The nanobody covered a strongly acidic patch of the RNA-binding protein KhpA, where the N-terminal helix and a short helical turn lay beside a β-strand. Every structure and every effect on binding described here was computed, and none was measured.

Target sequence: MGELVEIIAKALVDNPDEVEVNEIEGTQSVIIELKVAEEDMGKIIGKQGRIAKAIRTVVKAAAIKENKRVVVEIIQ

Starting nanobody: QVQLVESGGGSVQAGGSLRLSCAASGYTSSIRQMGWFRQAPGKEREGVAALRTSTGATYYADSVKGRFTVSLDNAKNTVYLQMNSLKPEDTALYYCAAINIYGSVRLDPKRYYYWGQGTQVTVSA

Folding the sequences together gives this model.
Amino acid sequence: MGELVEIIAKALVDNPDEVEVNEIEGTQSVIIELKVAEEDMGKIIGKQGRIAKAIRTVVKAAAIKENKRVVVEIIQ
Amino acid sequence: QVQLVESGGGSVQAGGSLRLSCAASGYTSSIRQMGWFRQAPGKEREGVAALRTSTGATYYADSVKGRFTVSLDNAKNTVYLQMNSLKPEDTALYYCAAINIYGSVRLDPKRYYYWGQGTQVTVSA
Repeated sequence: MGELVEIIAKALVDNPDEVEVNEIEGTQSVIIELKVAEEDMGKIIGKQGRIAKAIRTVVKAAAIKENKRVVVEIIQ
Repeated sequence: QVQLVESGGGSVQAGGSLRLSCAASGYTSSIRQMGWFRQAPGKEREGVAALRTSTGATYYADSVKGRFTVSLDNAKNTVYLQMNSLKPEDTALYYCAAINIYGSVRLDPKRYYYWGQGTQVTVSA
């Protein structure tokens, strides 16, 4: 799941080399922390949060395949 | 936790070869990048070679390109550094390092969380 988030984020930002994804895996849950360059935060969130929502939707769909709950946090 | 143990260091004449090994143990499934760094006396630690564990993609410092090869044995959780055509300026304490974060492969030591204790490589003229 973290590698999926990395690929998506790198495709959306102007500074792909600043993209970092930490995947914290538990037994029934996964926390994915996405970090991007400050100037790219708007590209990851999108107008009215629409991009962030789309990312979370895709990741949640992937998590169903693995029978896990997932949370995606966009951090600074 | 991840533990890293280097081996394979030693003394060799210029033009010779050495192969360093770094065995990873503990929570190794979380490792996303592994690499080799070195520090000569009086100098800052610098990146030598690194790879992305998921794809095997490799990166090299310009000073070692064509002479050094980094590789990974996933079954043994061991990364290797094959060092050929060694020069006296390659003399340093060589460190294995790892990071558990996805991202572009980098040779910046500040990006790496887990470190071995180092193995000495000495290349005489």

Numbering ran sequentially along each chain, with no antibody scheme. In the starting model, CDR2 met the target's first helix through Arg52 and Ser54. From CDR3, Tyr102 spanned that helix and the strand, Ile101 lay along the strand, and Gly103 and Ser104 supplied hydrogen bonds. Arg106 and Arg111 formed salt bridges with target Glu18 and Glu20, respectively. Each round mutated the parent sequence, meaning the best nanobody so far.

Round 1 combined p.Asn100Gly, p.Tyr102Lys and p.Gly103Lys, and predicted affinity fell sharply. Tyr102 had rested against target Gly2, Glu3, Glu6 and Val21, sharing a main-chain hydrogen bond with Val21. The Gly103 backbone had bonded to target Glu6, while Asn100 only grazed target Asn22. The variant could not be placed reliably, so positive charge alone seemed insufficient on this acidic surface.

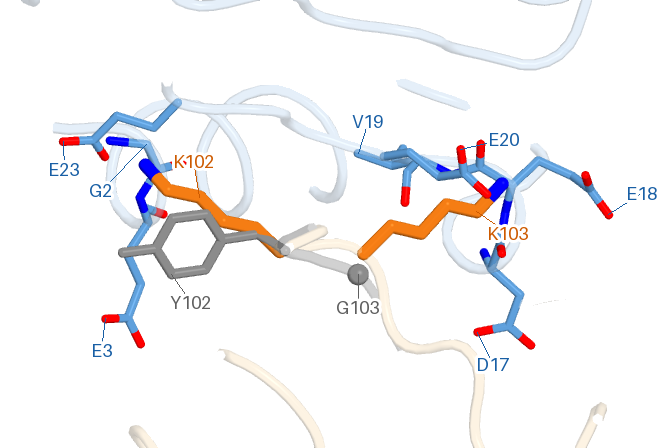
The p.Tyr102Lys and p.Gly103Lys mutations overlaid on the parent pose near target Glu3 and Glu20, with old side chains gray, new ones orange and target residues blue. Only one of the repeated predictions is pictured each time, with dashes for its possible hydrogen bonds; the description keeps to bonds found in a majority of the models.

In round 2, p.Tyr102Phe with p.Gly103Asn was predicted to weaken binding greatly. Phenylalanine kept the ring that had covered the target helix but lacked its hydroxyl, and asparagine added bulk where the backbone met target Glu6. No dependable binding geometry emerged, and either change could have been responsible.

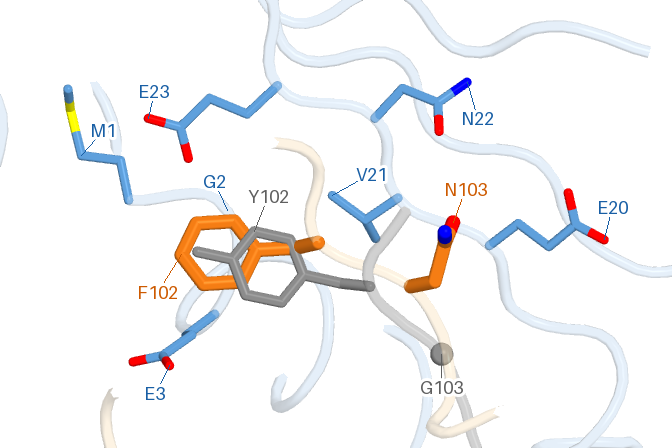
The p.Tyr102Phe and p.Gly103Asn mutations beside target Gly2, Glu3, Glu20 and Val21.

Round 3 paired p.Arg52Tyr with p.Ile101Leu and was expected to hurt binding badly. Arg52 had formed salt bridges with target Glu3 and Glu6, which neutral tyrosine could not replace. Leucine shifted the branch point of the side chain lying against target Glu20 and Asn22. The arrangement of the resulting complex was uncertain.

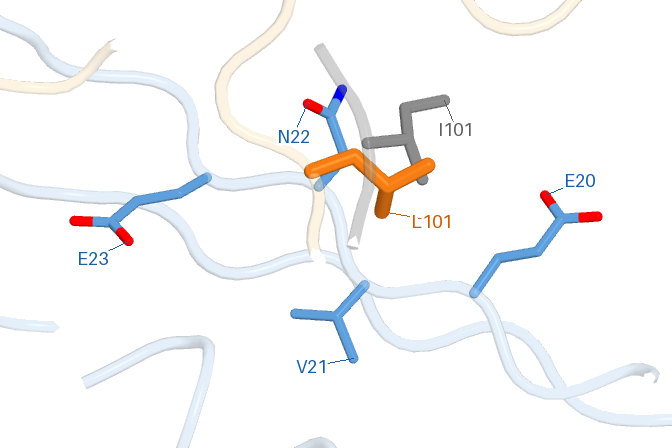
The p.Ile101Leu mutation against target residues Glu20 to Glu23.

With p.Arg52His, p.Ser54Arg and p.Arg111Tyr in round 4, predicted affinity dropped steeply. The mutations removed the arginines paired with target Glu3, Glu6 and Glu20, along with the serine hydroxyl bonded to Glu3. A new arginine at binder position 54 apparently could not compensate, and the nanobody found no convincing placement.

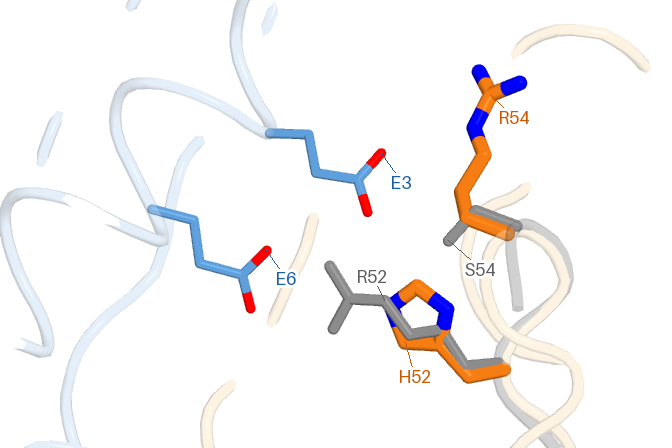
The p.Arg52His and p.Ser54Arg mutations overlaid on the parent pose beside target Glu3 and Glu6.

Round 5 brought p.Arg52Val, p.Ser54Asp and p.Tyr102Asn, with a large predicted loss of affinity. All the original side chains had contacted target Glu3. No reliable complex was available to inspect, but the charge and aromatic surface facing the helix were gone, and the aspartate may have repelled the glutamate that serine had bonded to.

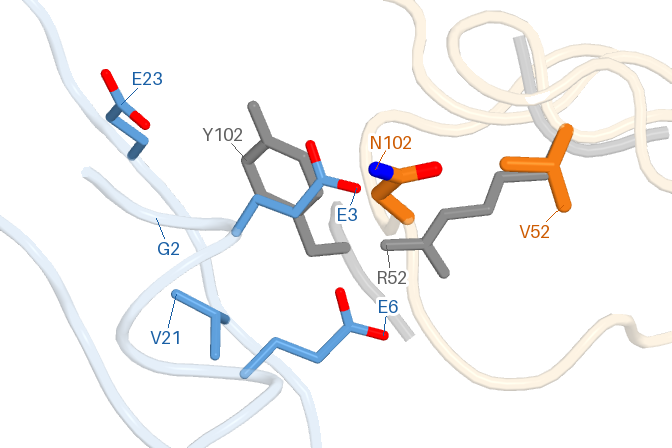
The p.Tyr102Asn and p.Arg52Val mutations overlaid on the parent pose near target Glu3, Glu6 and Val21.

Round 6, p.Arg52Leu plus p.Tyr102Arg, was predicted to weaken binding severely. Net charge was preserved, but arginine left its place by target Glu3 and Glu6 and took that of the ring between helix and strand. The binding mode became uncertain, suggesting that the location of a charge mattered more than the total.

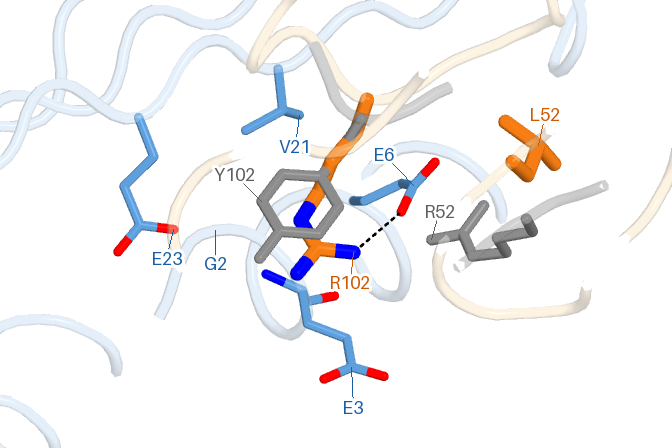
The p.Tyr102Arg and p.Arg52Leu mutations with target Gly2, Glu3, Glu6 and Val21.

In round 7, p.Ile101Leu and p.Arg111Tyr sent predicted affinity far down. Both original residues had engaged target Glu20, isoleucine by close packing and arginine by a salt bridge. Disturbing them together may have loosened the hold on the strand, although the variant gave no trustworthy structure to confirm it.

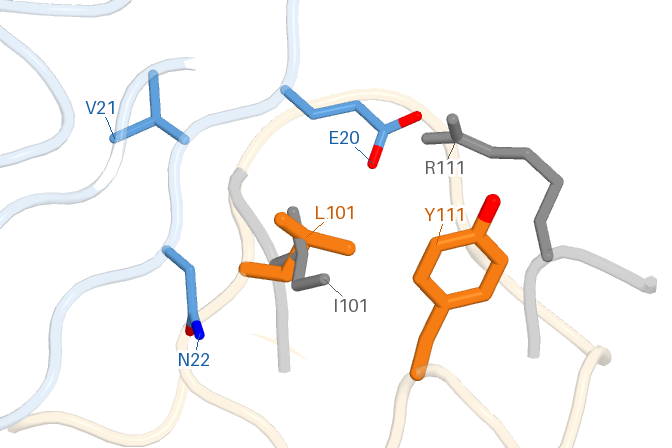
The p.Ile101Leu and p.Arg111Tyr mutations beside target Glu20, Val21 and Asn22.

Round 8 made p.Gly103Ala alone, and predicted affinity rose. Alanine kept the backbone hydrogen bond to target Glu6 and made no new contact, so its contacts did not explain the gain. A methyl group restricts the backbone more than glycine's hydrogen does, which may have steadied the loop. This variant became the parent sequence.

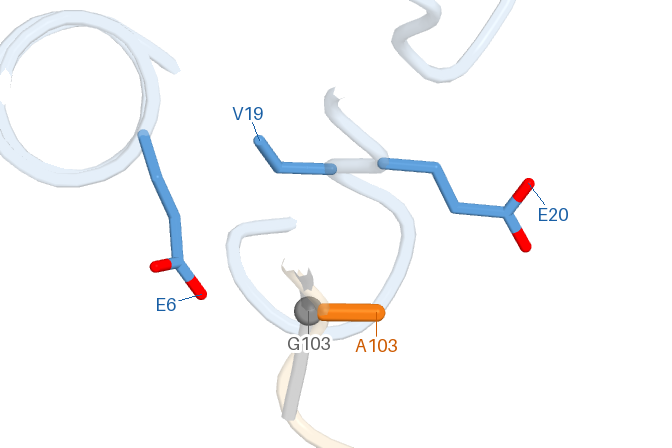
The p.Gly103Ala mutation near target Glu6, Val19 and Glu20.

Round 9 tried p.Ala103Lys with p.Arg111His, which was expected to hurt binding greatly. In the parent, Arg111 reached both target Glu20 and the backbone of target Asp17. Histidine, shorter and mostly neutral, was unlikely to do the same, and lysine may have crowded the backbone contact with target Glu6. The complex was poorly defined.

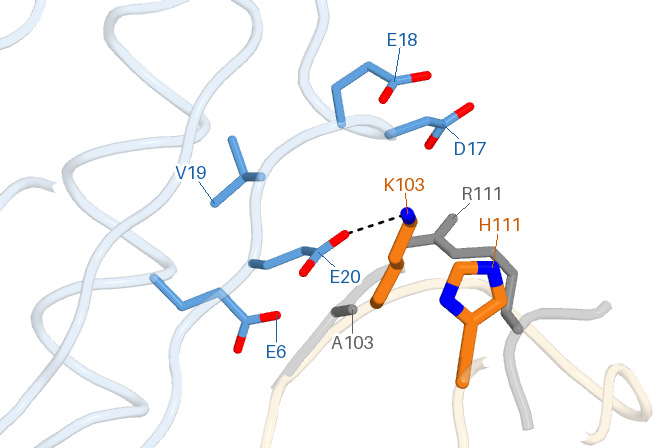
The p.Ala103Lys and p.Arg111His mutations with target Glu6, Asp17 and Glu20.

In round 10, p.Tyr102Gln by itself caused a steep fall in predicted affinity. Glutamine could in principle have kept the main-chain bond to target Val21, yet the nanobody could no longer be positioned with confidence. This isolated the tyrosine side chain, whose broad ring probably suited the shallow surface around target Gly2 better than a flexible amide did.

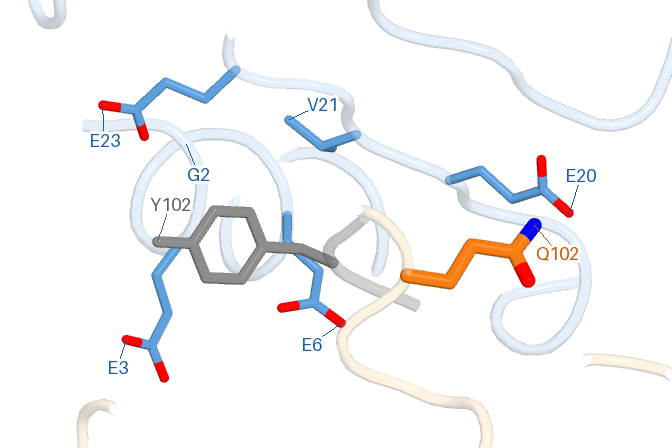
The p.Tyr102Gln mutation overlaid on the parent pose among target Gly2, Glu3, Glu6 and Val21.

Round 11 combined p.Ile99Ala and p.Asp108Arg and was predicted to strengthen binding. Asp108 had made no lasting contact, whereas Arg108 formed a salt bridge with target Glu18. Binder position 99 had no stable partner before or after. Elsewhere, Arg111 settled against target Glu20, and Ser54 lost its hydrogen bond to target Glu3. Charge reversal beside an acidic turn was a plausible explanation, though it was not tested alone. Both mutations were carried forward.

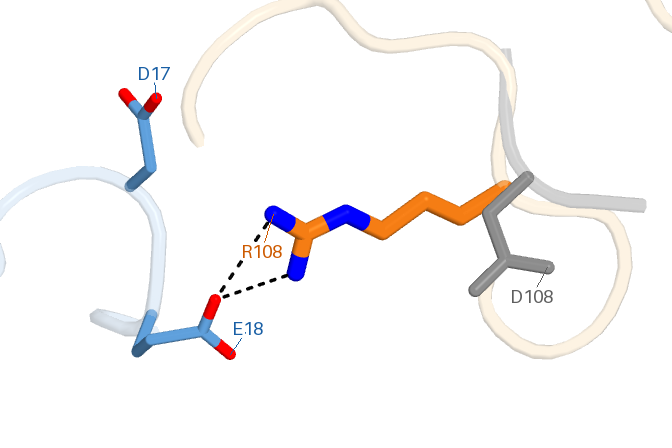
The p.Asp108Arg mutation beside target Asp17 and Glu18, with the previous binder overlaid on the new pose.

With p.Ala103Phe and p.Arg108Lys in round 12, predicted affinity fell a long way. Phenylalanine may have been too large where the loop backbone approached target Glu6. Lysine retained the charge facing target Glu18 but lacked arginine's reach and forked hydrogen-bonding group. Their effects could not be separated, and no reliable geometry emerged.

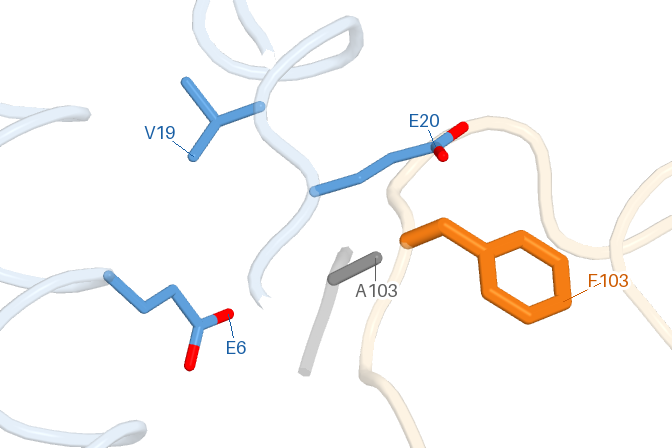
The p.Ala103Phe mutation overlaid on the parent pose near target Glu6, Val19 and Glu20.

Round 13, p.Ile101Ala with p.Ser104Glu, was predicted to weaken binding markedly. Alanine removed most of the side chain resting on target Glu20 and Asn22. Ser104 had hydrogen-bonded to target Lys10, and although glutamate might have paired with that lysine, it also brought negative charge near target Asp17. The variant's placement was too uncertain to tell.

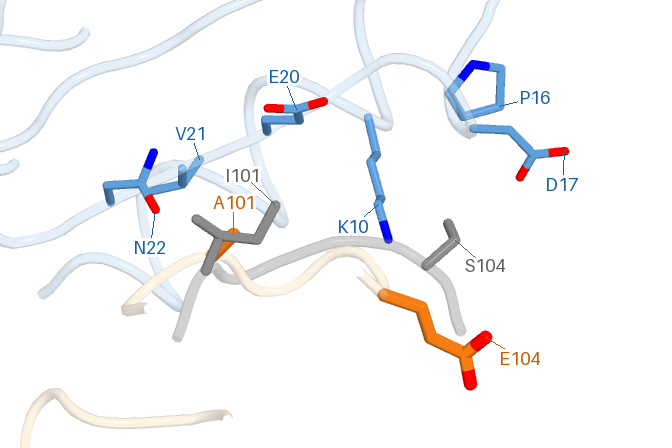
The p.Ile101Ala and p.Ser104Glu mutations with target Lys10, Asp17, Glu20 and Asn22.

Round 14 introduced p.Ile101Val, p.Tyr102Val and p.Arg111Pro, and predicted affinity plunged. The valines offered less surface to the target strand and helix. Proline could provide neither the salt bridge to target Glu20 nor the hydrogen bond to target Asp17, and might have distorted the loop. No credible docking remained.

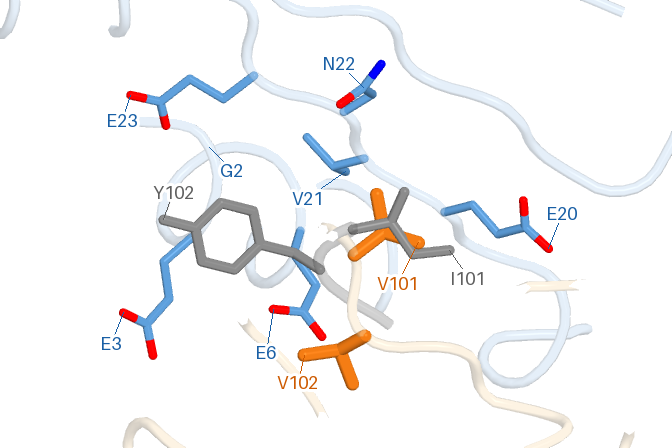
The p.Tyr102Val and p.Ile101Val mutations overlaid on the parent pose near target Glu3, Glu6, Glu20 and Asn22.

In round 15, p.Ser104Thr left predicted affinity essentially unchanged. Threonine preserved the hydroxyl and the hydrogen bond to target Lys10 while also leaning against target Asp17, and binder Ser54 regained its bond to target Glu3. These additions brought no clear benefit, and the parent sequence kept serine.

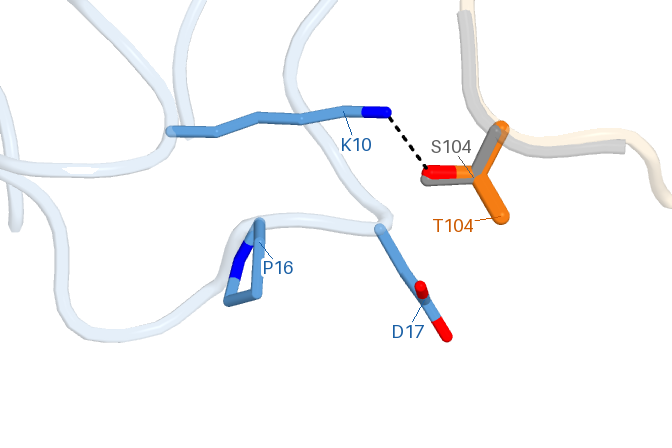
The p.Ser104Thr mutation beside target Lys10, Pro16 and Asp17.

Round 16 made p.Asn100Val alone, which was expected to hurt binding severely. Asn100 had only brushed target Asn22, yet the variant had no well-defined position on the target. So slight a contact did not account for so large an effect.

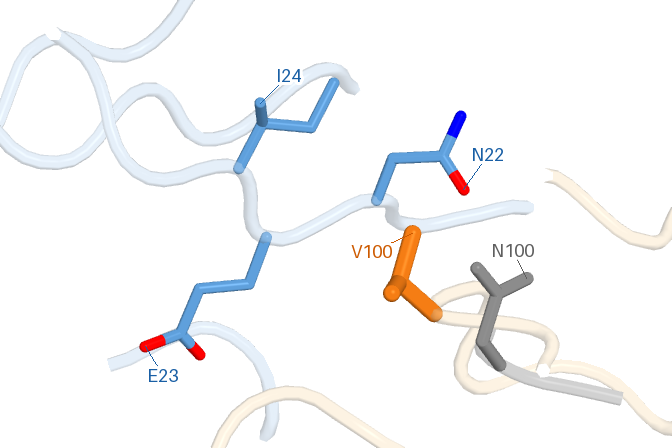
The p.Asn100Val mutation near target Asn22, Glu23 and Ile24.

Round 17 combined p.Ala57Glu, p.Asn100Val and p.Ser104Thr, and predicted affinity rose. Position 57 in CDR2 made no persistent target contact with either side chain, Val100 grazed target Asn22 as asparagine had, and Thr104 kept the bond to target Lys10. The contacts therefore left the gain unexplained. Since valine alone had been strongly unfavorable and threonine alone neutral, the effect seemed to depend on context, and Glu57 was never tested separately. All three were kept.

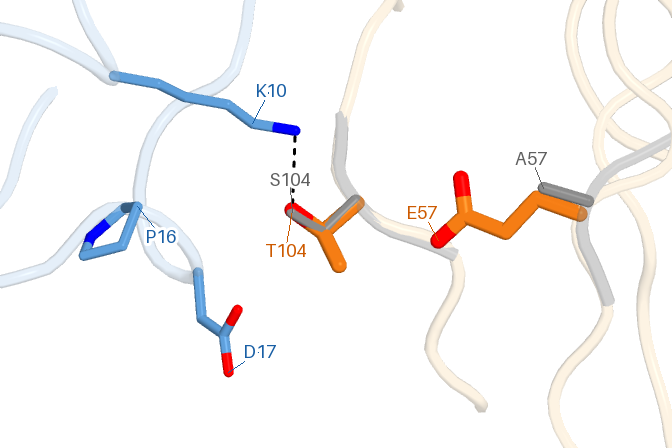
The p.Ser104Thr and p.Ala57Glu mutations with target Lys10, Pro16 and Asp17.

That variant was the best overall, with predicted affinity far above the start and a confidently modelled interface. It carried p.Ala57Glu, p.Ile99Ala, p.Asn100Val, p.Gly103Ala, p.Ser104Thr and p.Asp108Arg.

Final nanobody: QVQLVESGGGSVQAGGSLRLSCAASGYTSSIRQMGWFRQAPGKEREGVAALRTSTGETYYADSVKGRFTVSLDNAKNTVYLQMNSLKPEDTALYYCAAAVIYATVRLRPKRYYYWGQGTQVTVSA

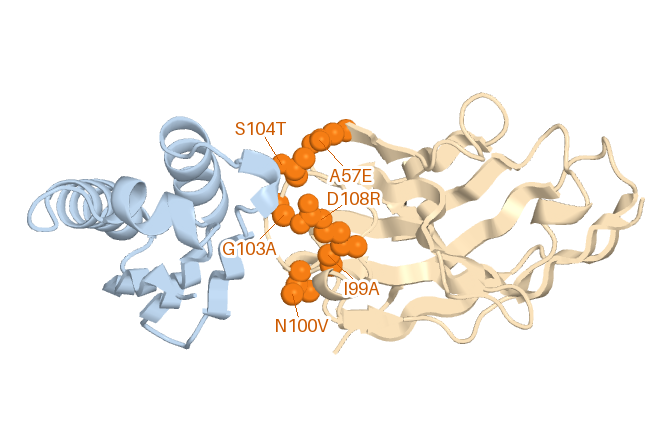
The whole final complex, with the target pale blue, the binder pale orange and the side chains that differ from the start as orange spheres.

Taken together, the predictions favored a compact packing center surrounded by well-placed arginines. At the center, binder Tyr102 covered the junction of helix and strand and paired its backbone with target Val21, while Ile101 rested on target Glu20 and Asn22. Around them in the final model, Arg52 formed salt bridges with target Glu3 and Glu6 despite the nearby like charge of target Lys10. Arg106 paired with target Asp17, Arg108 with target Glu18, and Arg111 with target Glu20. The case for tyrosine was the most direct, since Arg52, Ile101 and Arg111 were only replaced alongside other residues and Arg106 was never varied.

The models also preferred small residues just after the tyrosine: alanine at 103, although its bond to target Glu6 was not among the final contacts, and serine or threonine at 104 to meet target Lys10. They disfavored variants that replaced the tyrosine, reshaped Ile101, put anything larger than alanine at 103, placed an acid at 54 or 104, or gave up an interface arginine, even when positive charge was added elsewhere. Valine at binder position 100 was favored only in company with Glu57 and Thr104, so the predictions supported keeping those residues together.